# Binder mutations against a Streptomyces PE-PGRS family protein

The target was a PE-PGRS family protein from Streptomyces.

Target sequence: MGDLYPDVVASGGLGAAVREAARWRGRDVGVPDWATEDVTVETTRGYVSVDPSDEERLFRVRVHIPGFAWEIGATDDLGLLVDVIAAWRDGVPLDVLAEEFAFLELEEFAGALDRGEPTAAQWTDLLSSDSGPGDLLRRLHSDEVLRNMFPTVTHGAVRLRVDPLNRASRQVLVHDLREGRYEVLRPGTAWAEVSAEDLVPHLRAALDEDR

Starting binder sequence: GRVKSAKFKAAGEEIDLNSYEKIMDYLSRSFAERMKVVALVRKALDEGEDIIVDLDGEDHPVSEEAKEEMEKMDGWDLIGYIDDLFEELADMLE

Co-folded model of the target and the binder:
Amino acid sequence: MGDLYPDVVASGGLGAAVREAARWRGRDVGVPDWATEDVTVETTRGYVSVDPSDEERLFRVRVHIPGFAWEIGATDDLGLLVDVIAAWRDGVPLDVLAEEFAFLELEEFAGALDRGEPTAAQWTDLLSSDSGPGDLLRRLHSDEVLRNMFPTVTHGAVRLRVDPLNRASRQVLVHDLREGRYEVLRPGTAWAEVSAEDLVPHLRAALDEDR
Amino acid sequence: GRVKSAKFKAAGEEIDLNSYEKIMDYLSRSFAERMKVVALVRKALDEGEDIIVDLDGEDHPVSEEAKEEMEKMDGWDLIGYIDDLFEELADMLE
């Protein structure tokens, strides 16, 4: 730490250094007064964290929105770090941040989530992947109702849920058993085995259990 | 393959995860509420204690490799790890 980050050490830790840099720049970054070692800043749009590299002077910036986290960029400059955190807190769209700060590299999904389009982006990403359950994903995506649910792949199974930001929202889990057979888990029920032709109707009925 | 009960144990505390509904209730809580579980995990890691998943009364300690990985995580990464674990447990319940 000391060789790579003499200014951080002099301030008494990363949190202290960020607060000091923010003060000098007239910005408000929301680092708590008691946070000296780490920077994790809670905001109304999620959390920002800073992870300094052990191998070189580099502050990696991560944003976290409920259910998702990704690194948006890294810089060796505390002032730029402060400016990005403050802009995030002020509600500046990620696309705008990426245009204003050259060190930011915005992943496609992060931009889509920030624009309110996470479900369509997630389908596109999963359907383009060679490593997922492609046949199952295409079958589910072909349905107008199911493609509006947020998909994730968990141990080769596909989970569909209504709200990408709420893991507890209505959902189903589907396993491909091969040879046109599928296994479906509906919350609060036993696994059911269904044929390929019955899969979509079964899932739509299971999701209509809203009572 | 399925289980009838689950508990999560860390730092001398137990969290009952005995139904799909209990786990979904946990996962719907605020970040601040779920960070309380992260604090238990941190305390266990700091003290060199086991973190245990109890399935049908049998203790399954988290591996040493997994504990080493969790020690490197910040609170944001660790809350996601625990949420993923609880989601997997929900899928295992009858």
């Amino acid at each position: 730490m000391g060789d790579l980050y003499p200014d951080v050490v002099a301030s008494g830790g990363l949190g202290a250094a960020v607060r000091e840099a923010a003060r000098w720049r007239g910005r408000d970054v929301g680092v708590p007064d008691w946070a000296t070692e780490d920077v994790t800043v809670e905001t109304t749009r999620g959390y920002v964290s800073v992870d300094p590299s052990d191998e070189e002077r580099l502050f990696r910036v991560r944003v976290h929105i409920p259910g998702f986290a990704w690194e948006i960029g890294a810089t060796d400059d505390l002032g730029l770090l402060v400016d990005v955190i403050a802009a995030w807190r002020d509600g500046v769209p990620l696309d705008v941040l990426a245009e204003e700060f050259a060190f930011l590299e915005l992943e496609e999904f992060a931009g889509a989530l920030d624009r309110g389009e996470p479900t369509a982006a997630q389908w596109t990403d999963l359907l383009s992947s060679d490593s997922g359950p492609g046949d199952l994903l295409r079958r589910l995506h072909s349905d107008e109702v199911l493609r509006n649910m947020f998909p994730t792949v968990t141990h080769g199974a596909v989970r569909l849920r209504v709200d990408p930001l709420n893991r507890a929202s209505r959902q189903v889990l589907v396993h491909d058993l091969r040879e046109g057979r599928y296994e479906v888990l509906r919350p609060g029920t036993a696994w059911a085995e269904v044929s390929a032709e019955d899969l979509v109707p079964h899932l739509r009925a299971a999701l209509d259990e809203d009572r | 393959g399925r289980v009838k009960s689950a508990k999560f144990k860390a730092a001398g505390e137990e969290i009952d995860l005995n139904s799909y509904e209990k786990i979904m209730d946990y996962l719907s809580r605020s970040f601040a509420e779920r960070m309380k579980v992260v604090a238990l995990v941190r305390k266990a890691l700091d003290e060199g204690e086991d973190i245990i998943v109890d399935l049908d009364g049998e203790d399954h300690p988290v591996s040493e490799e997994a504990k080493e990985e969790m020690e490197k995580m910040d609170g944001w990464d660790l809350i996601g790890y625990i949420d993923d674990l609880f989601e997997e447990l929900a899928d295992m319940l009858e």

All structures and effects described here are computational predictions, and none was tested by experiment.

## Trial 1: W76G + G80Q

Both mutations lay in binder helix 4. W76 had packed against target Y47, H64 and I65 and hydrogen-bonded to H64, while G80 had only grazed target R167. The pair was a predicted upgrade to binding over the starting design and became the current lead.

The G76 backbone hydrogen-bonded to target T40, and Q80 to target R167 and the I65 backbone. Binder helix 2 gained contacts with target W34, E42 and Y47, although binder E88 lost its bond to target H155. Removing the bulky ring may have let the binder sit closer, but this trial did not separate the two mutations.

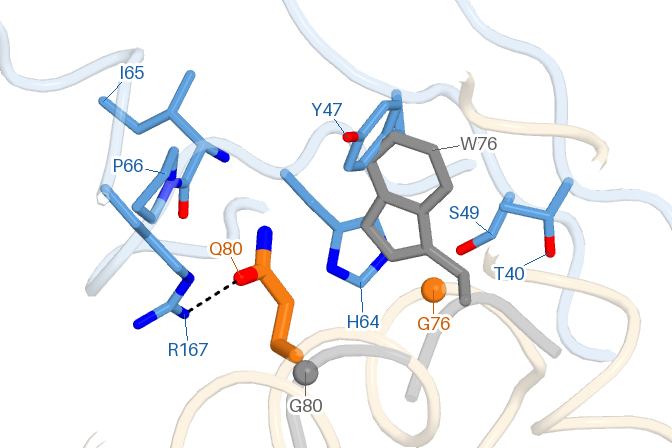
W76G + G80Q near target T40, Y47, H64, I65 and R167, with old side chains in gray, new ones in orange and target residues in blue. Each close-up shows one of several predicted models, with close polar atoms joined by dashes; only those that persist from model to model count as bonds in the text.

## Trial 2: D91W

Binder D91, in helix 4, had formed a salt bridge with target R159 and rested against L173. Under D91W, predicted binding was worse than for the current lead, and D91 was retained.

The variant could not be placed reliably on the target. Tryptophan removed the charge that paired with R159 and added considerable bulk, either of which could have been responsible.

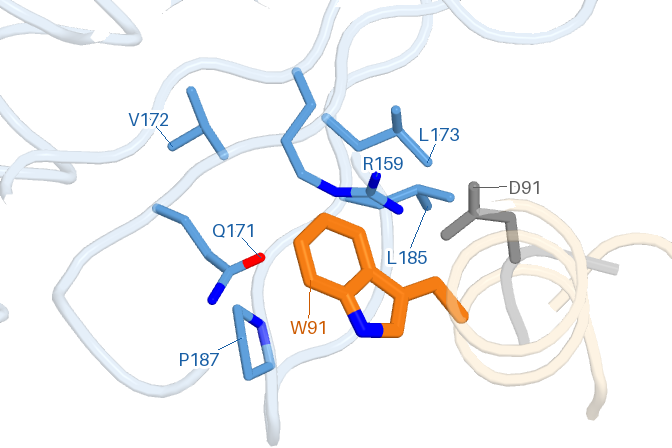
D91W with target R159, L173, L185 and nearby residues.

## Trial 3: D74S

Binder D74, in the loop before helix 4, had hydrogen-bonded to target S49 and formed a salt bridge with R62, while lying against the like-charged D51. The D74S variant was predicted to bind better and became the current lead.

S74 kept only the contact with target D51. The backbones of binder G75 and G76 now bonded to target D38 and Y47, respectively, and G76 released T40. Relief of repulsion between the aspartates probably outweighed the lost salt bridge.

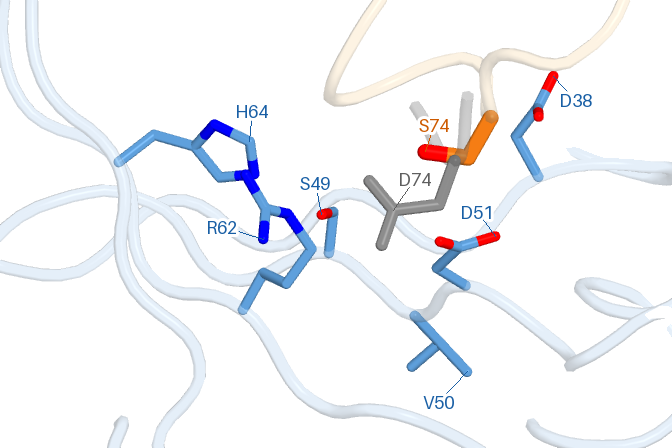
D74S with target D38, S49, D51 and R62.

## Trial 4: G75E

Binder G75, at the start of helix 4, had hydrogen-bonded through its backbone to target D38. With G75E, predicted affinity decreased relative to the current lead, which stayed in place.

E75 lay against D38 without that bond, and binder S74 lost contact with target D51. Both the added bulk and the approach of two negative charges may have contributed.

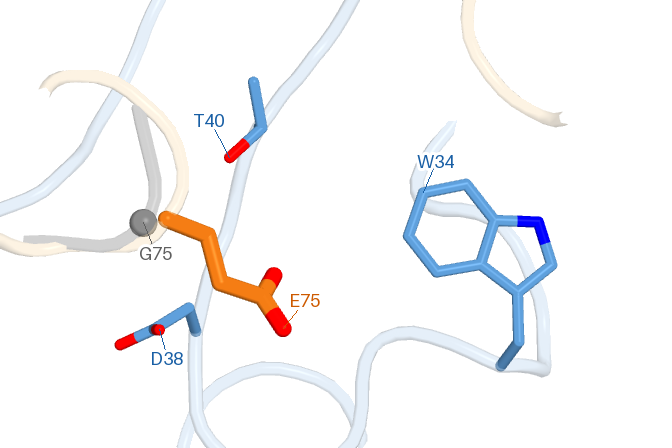
G75E with target W34, D38 and T40.

## Trial 5: Q80I + D91M

In binder helix 4, Q80 had packed against target H64 and hydrogen-bonded to it and to the backbones of I65 and F68. Binder D91 had paired with target R159, touched L173 and L185, and made a backbone hydrogen bond to W191. The combination amounted to a large downgrade in predicted binding and was discarded.

No dependable bound arrangement emerged. Both replacements were hydrophobic and could not reproduce the polar side-chain interactions, a plausible cause that this trial alone could not apportion between them.

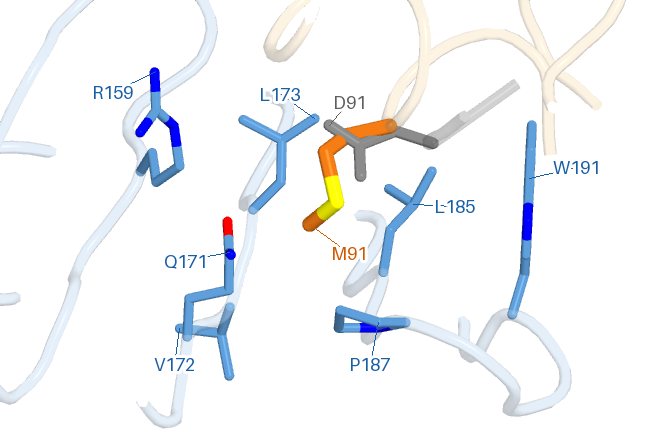
D91M, one mutation of the pair, with target R159, L173, L185 and W191.

## Trial 6: G76F

Binder G76, early in helix 4, had made a backbone hydrogen bond to target Y47. Under G76F, modelled binding was far worse, and the current lead kept its glycine.

F76 packed against target T40, Y47 and H64, but the backbone bonds from binder positions 75 and 76 disappeared. The ring probably held the helix away from the target's strands, at a cost that its new packing did not repay.

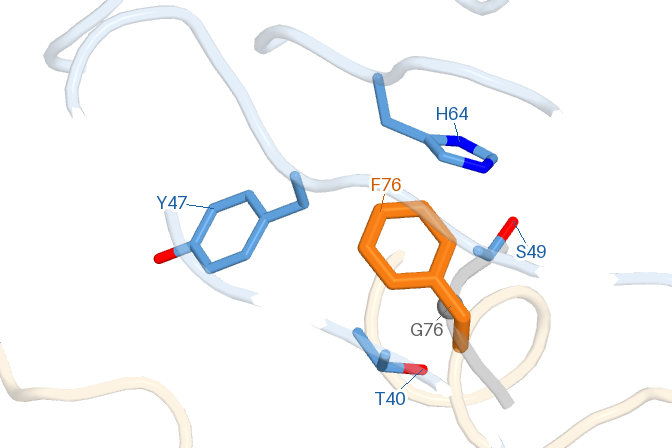
G76F with target T40, Y47, S49 and H64.

## Trial 7: G76T

A smaller, polar residue replaced the same binder glycine, whose backbone had bonded to target Y47. The G76T variant was predicted to bind worse than the current lead and was dropped.

T76 hydrogen-bonded to target T40 and touched S49 and H64. The Y47 bond was lost, and binder Q80 gave up its packing on target H64 and its bond to the F68 backbone. Even a modest side chain appeared to disturb the seating of the helix, though the penalty was smaller than with phenylalanine.

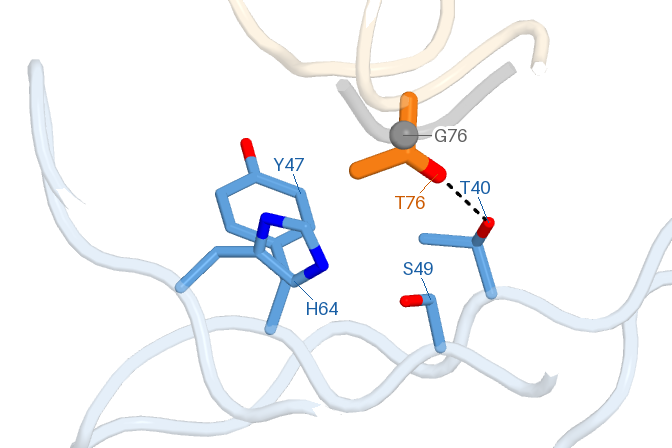
G76T with target T40, Y47, S49 and H64.

## Trial 8: Q80I

This mutation altered only binder Q80, which had hydrogen-bonded to target H64 and the backbones of I65 and F68. It was a downgrade to predicted binding and was not carried forward.

I80 still packed against H64 but made none of those bonds, suggesting that the glutamine amide supplied something hydrophobic contact could not. The loss was milder than with Q80I + D91M, implying that D91M had added a penalty there.

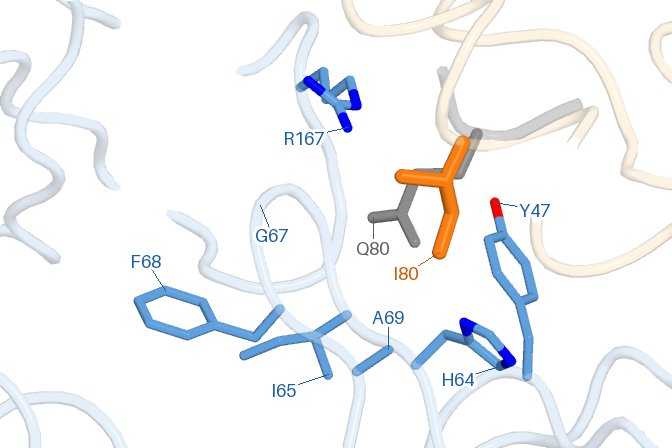
Q80I with target H64, I65, F68 and surrounding residues.

## Trial 9: G76F + Q80D

In binder helix 4, the G76 backbone had bonded to target Y47, and Q80 had engaged target H64, I65 and F68. With both mutations, computed binding was far worse, leaving the current lead unchanged.

F76 lay against target T40, Y47, S49 and H64, while D80 exchanged the glutamine's contacts for a salt bridge with target R167. G76F alone had already caused a large loss, so the effect of Q80D was unclear, beyond its failure to rescue the variant.

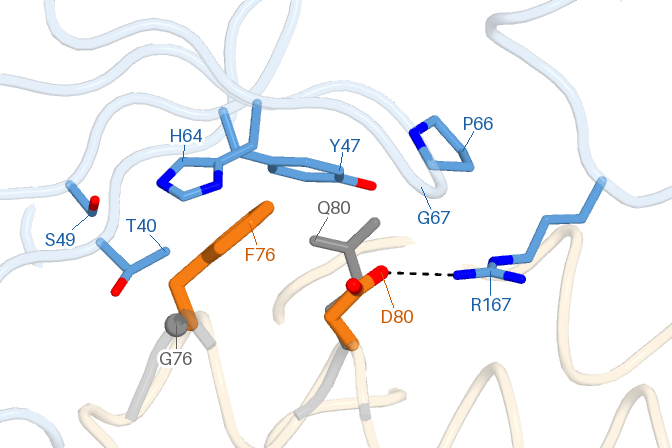
G76F + Q80D with target T40, Y47, S49, H64 and R167.

## Trial 10: Q80N

This mutation shortened binder Q80 by one methylene, preserving the amide that had reached target H64 and the I65 and F68 backbones. Predicted affinity fell relative to the current lead, and glutamine was kept.

N80 bonded to the I65 backbone and to target R167, but no longer to H64 or F68. The position therefore seemed to depend on reach as well as polarity.

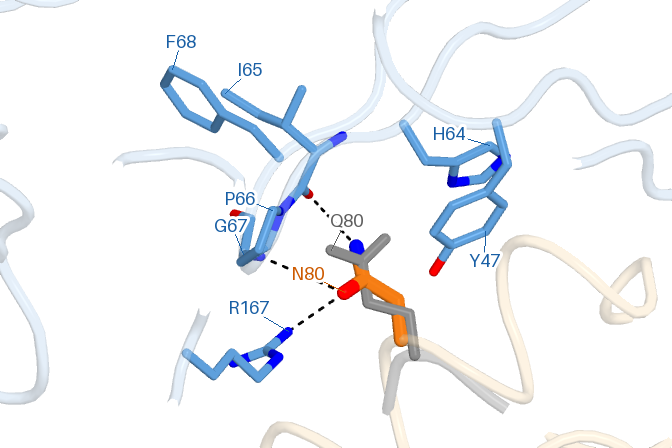
Q80N with target H64, I65, F68 and R167.

## Trial 11: F31W

Binder F31, in helix 2, had packed against target W34, T40, E42 and Y47. The F31W variant was set aside, with worse predicted binding than the current lead.

W31 maintained contact with W34, T40 and E42 but lost Y47. The larger indole may have fitted poorly against this part of the target's strands.

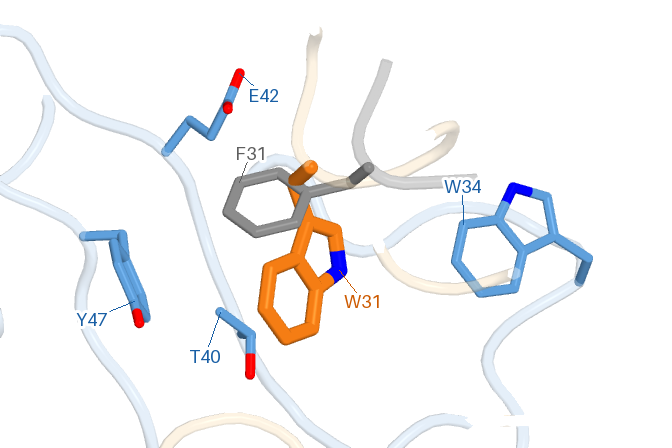
F31W with target W34, T40, E42 and Y47.

## Trial 12: L27F

Binder L27, in helix 1, had made only marginal contact with target R167. L27F was roughly neutral for predicted binding, so the current lead kept leucine.

F27 packed against R167, as did binder D83, but contacts from binder A32 to target W34 and from binder S74 to target D51 were lost. The gains and losses may have offset each other.

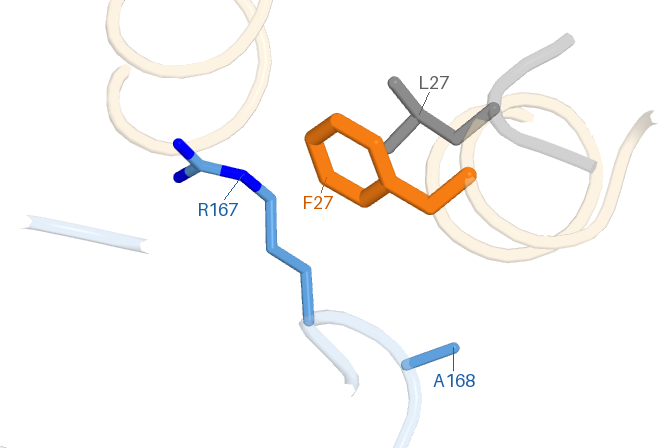
L27F with target R167 and A168.

## Trial 13: F31V

Valine replaced binder F31, whose ring had contacted target W34, T40, E42 and Y47. Under F31V, predicted binding was better, and the variant became the current lead.

V31 gave up W34, retained the other contacts and added a backbone hydrogen bond to E42. Binder M35 reached target T40, binder L27 met target R167, and binder Q80 gained a backbone bond to target Y47. Together with F31W, this suggested that a compact side chain let helix 2 settle closer to the target.

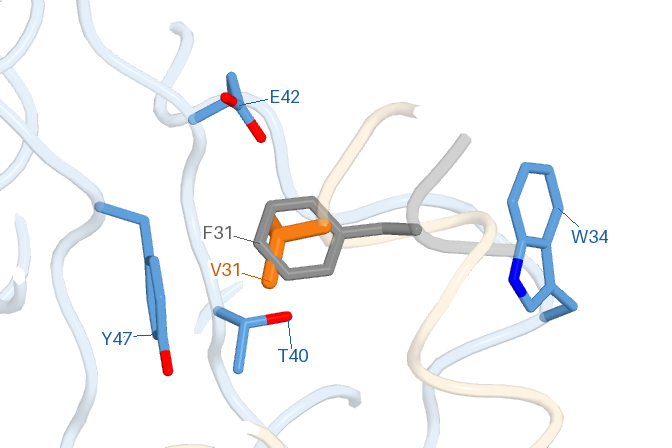
F31V with target W34, T40, E42 and Y47.

## Trial 14: Q80R

In the current lead, binder Q80 had bonded to target H64 and the I65 and F68 backbones, in addition to its backbone bond to Y47. The Q80R variant was predicted to bind far worse and was rejected.

R80 kept the Y47 and H64 bonds and packed against target H64, F68 and A69, but lost the bonds to the I65 and F68 backbones. It also brought a positive charge near target R62, so repulsion probably compounded that loss.

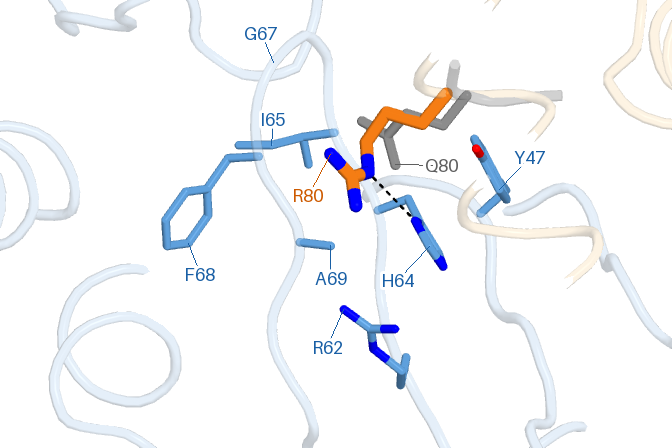
Q80R with target Y47, R62, H64, I65, F68 and A69.

## Trial 15: G75H

Histidine replaced binder G75, whose backbone had bonded to target D38 from the start of helix 4. Computed affinity decreased relative to the current lead, and glycine remained.

H75 touched D38 and hydrogen-bonded to it, but binder M35 lost its contact with D38 and binder R42 lost its salt bridge to it. Since glutamate had also been unfavorable, crowding around D38 was a likelier common cause than charge alone.

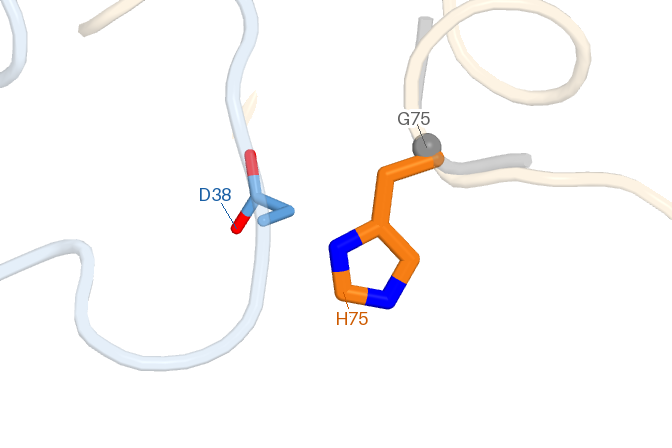
G75H with target D38.

## Trial 16: E94D

Binder E94, in the C-terminal loop, had made no persistent contact with the target. E94D was essentially neutral for predicted binding and was not adopted.

D94 likewise found no steady partner, consistent with a charge-preserving change outside the interface.

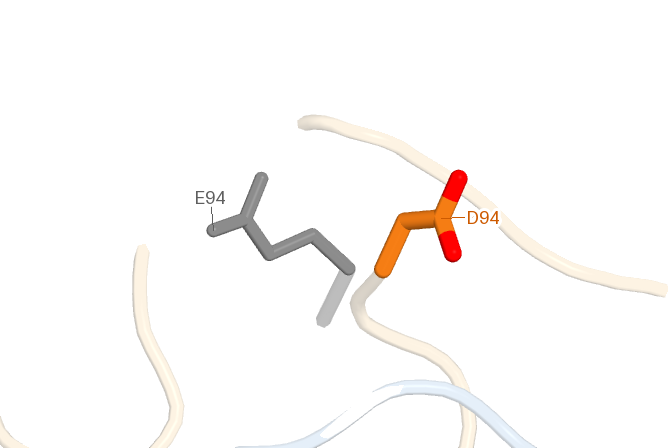
E94D, with no target residue near enough to be drawn.

## Trial 17: R2L + Q80I

Binder R2, in the N-terminal loop, had rested against target W191, and binder Q80 had bonded to target Y47, H64, I65 and F68. Under R2L + Q80I, predicted binding was far worse, and neither mutation was kept.

The modelled complex was too uncertain for contacts to be assigned. Loss of the glutamine amide probably contributed, as with Q80I alone. R2L may have added to the loss, but it was never tried separately, and the current lead had changed since that earlier trial.

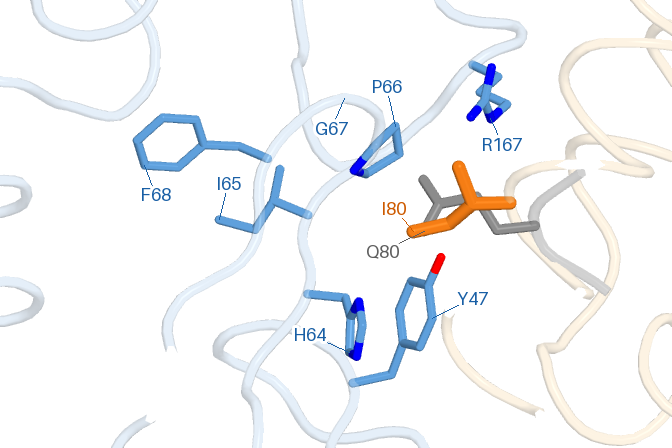
Q80I, one mutation of the pair, with target Y47, H64, I65 and F68.

## The best design and the target's preferences

The best design carried F31V + D74S + W76G + G80Q. It had a confidently modelled interface and was predicted to bind far better than the starting design.

Final binder sequence: GRVKSAKFKAAGEEIDLNSYEKIMDYLSRSVAERMKVVALVRKALDEGEDIIVDLDGEDHPVSEEAKEEMEKMSGGDLIQYIDDLFEELADMLE

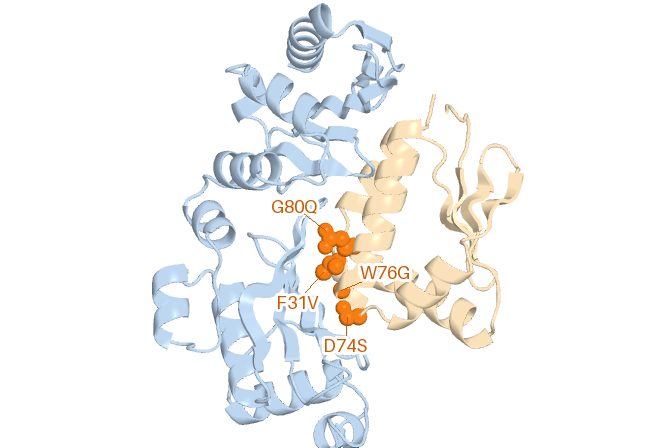
The final complex, with the target in pale blue, the binder in pale orange and side chains that differ from the start as orange spheres.

The predictions favored a close approach of binder helices 2 and 4 to the target's strands. Glycine was preferred at binder positions 75 and 76, where the backbone bonded to target D38 and Y47. Small, neutral serine suited position 74 beside target D51, and compact, hydrophobic valine suited position 31 against target T40, E42 and Y47. At binder position 80, glutamine appeared to offer the length and polarity needed to engage target H64 and the I65 and F68 backbones.

Acidic binder residues complemented the target's arginines: D77 paired with R62, D84 with R167, E87 with R159, R161 and R167, and D91 with R159. Only D91 was varied, and the predictions favored it over hydrophobic replacements. The roles of the others rested on modelled contacts alone, as did that of the salt bridge from binder R42 to target D38.

The predictions disfavored added side chains at binder positions 75 and 76, large aromatic rings at 31, negative charge beside target D38 or at position 74, and shorter, hydrophobic or positively charged replacements for Q80. Overall, they favored small residues where the backbones came close and well-matched polar groups along the rest of helix 4.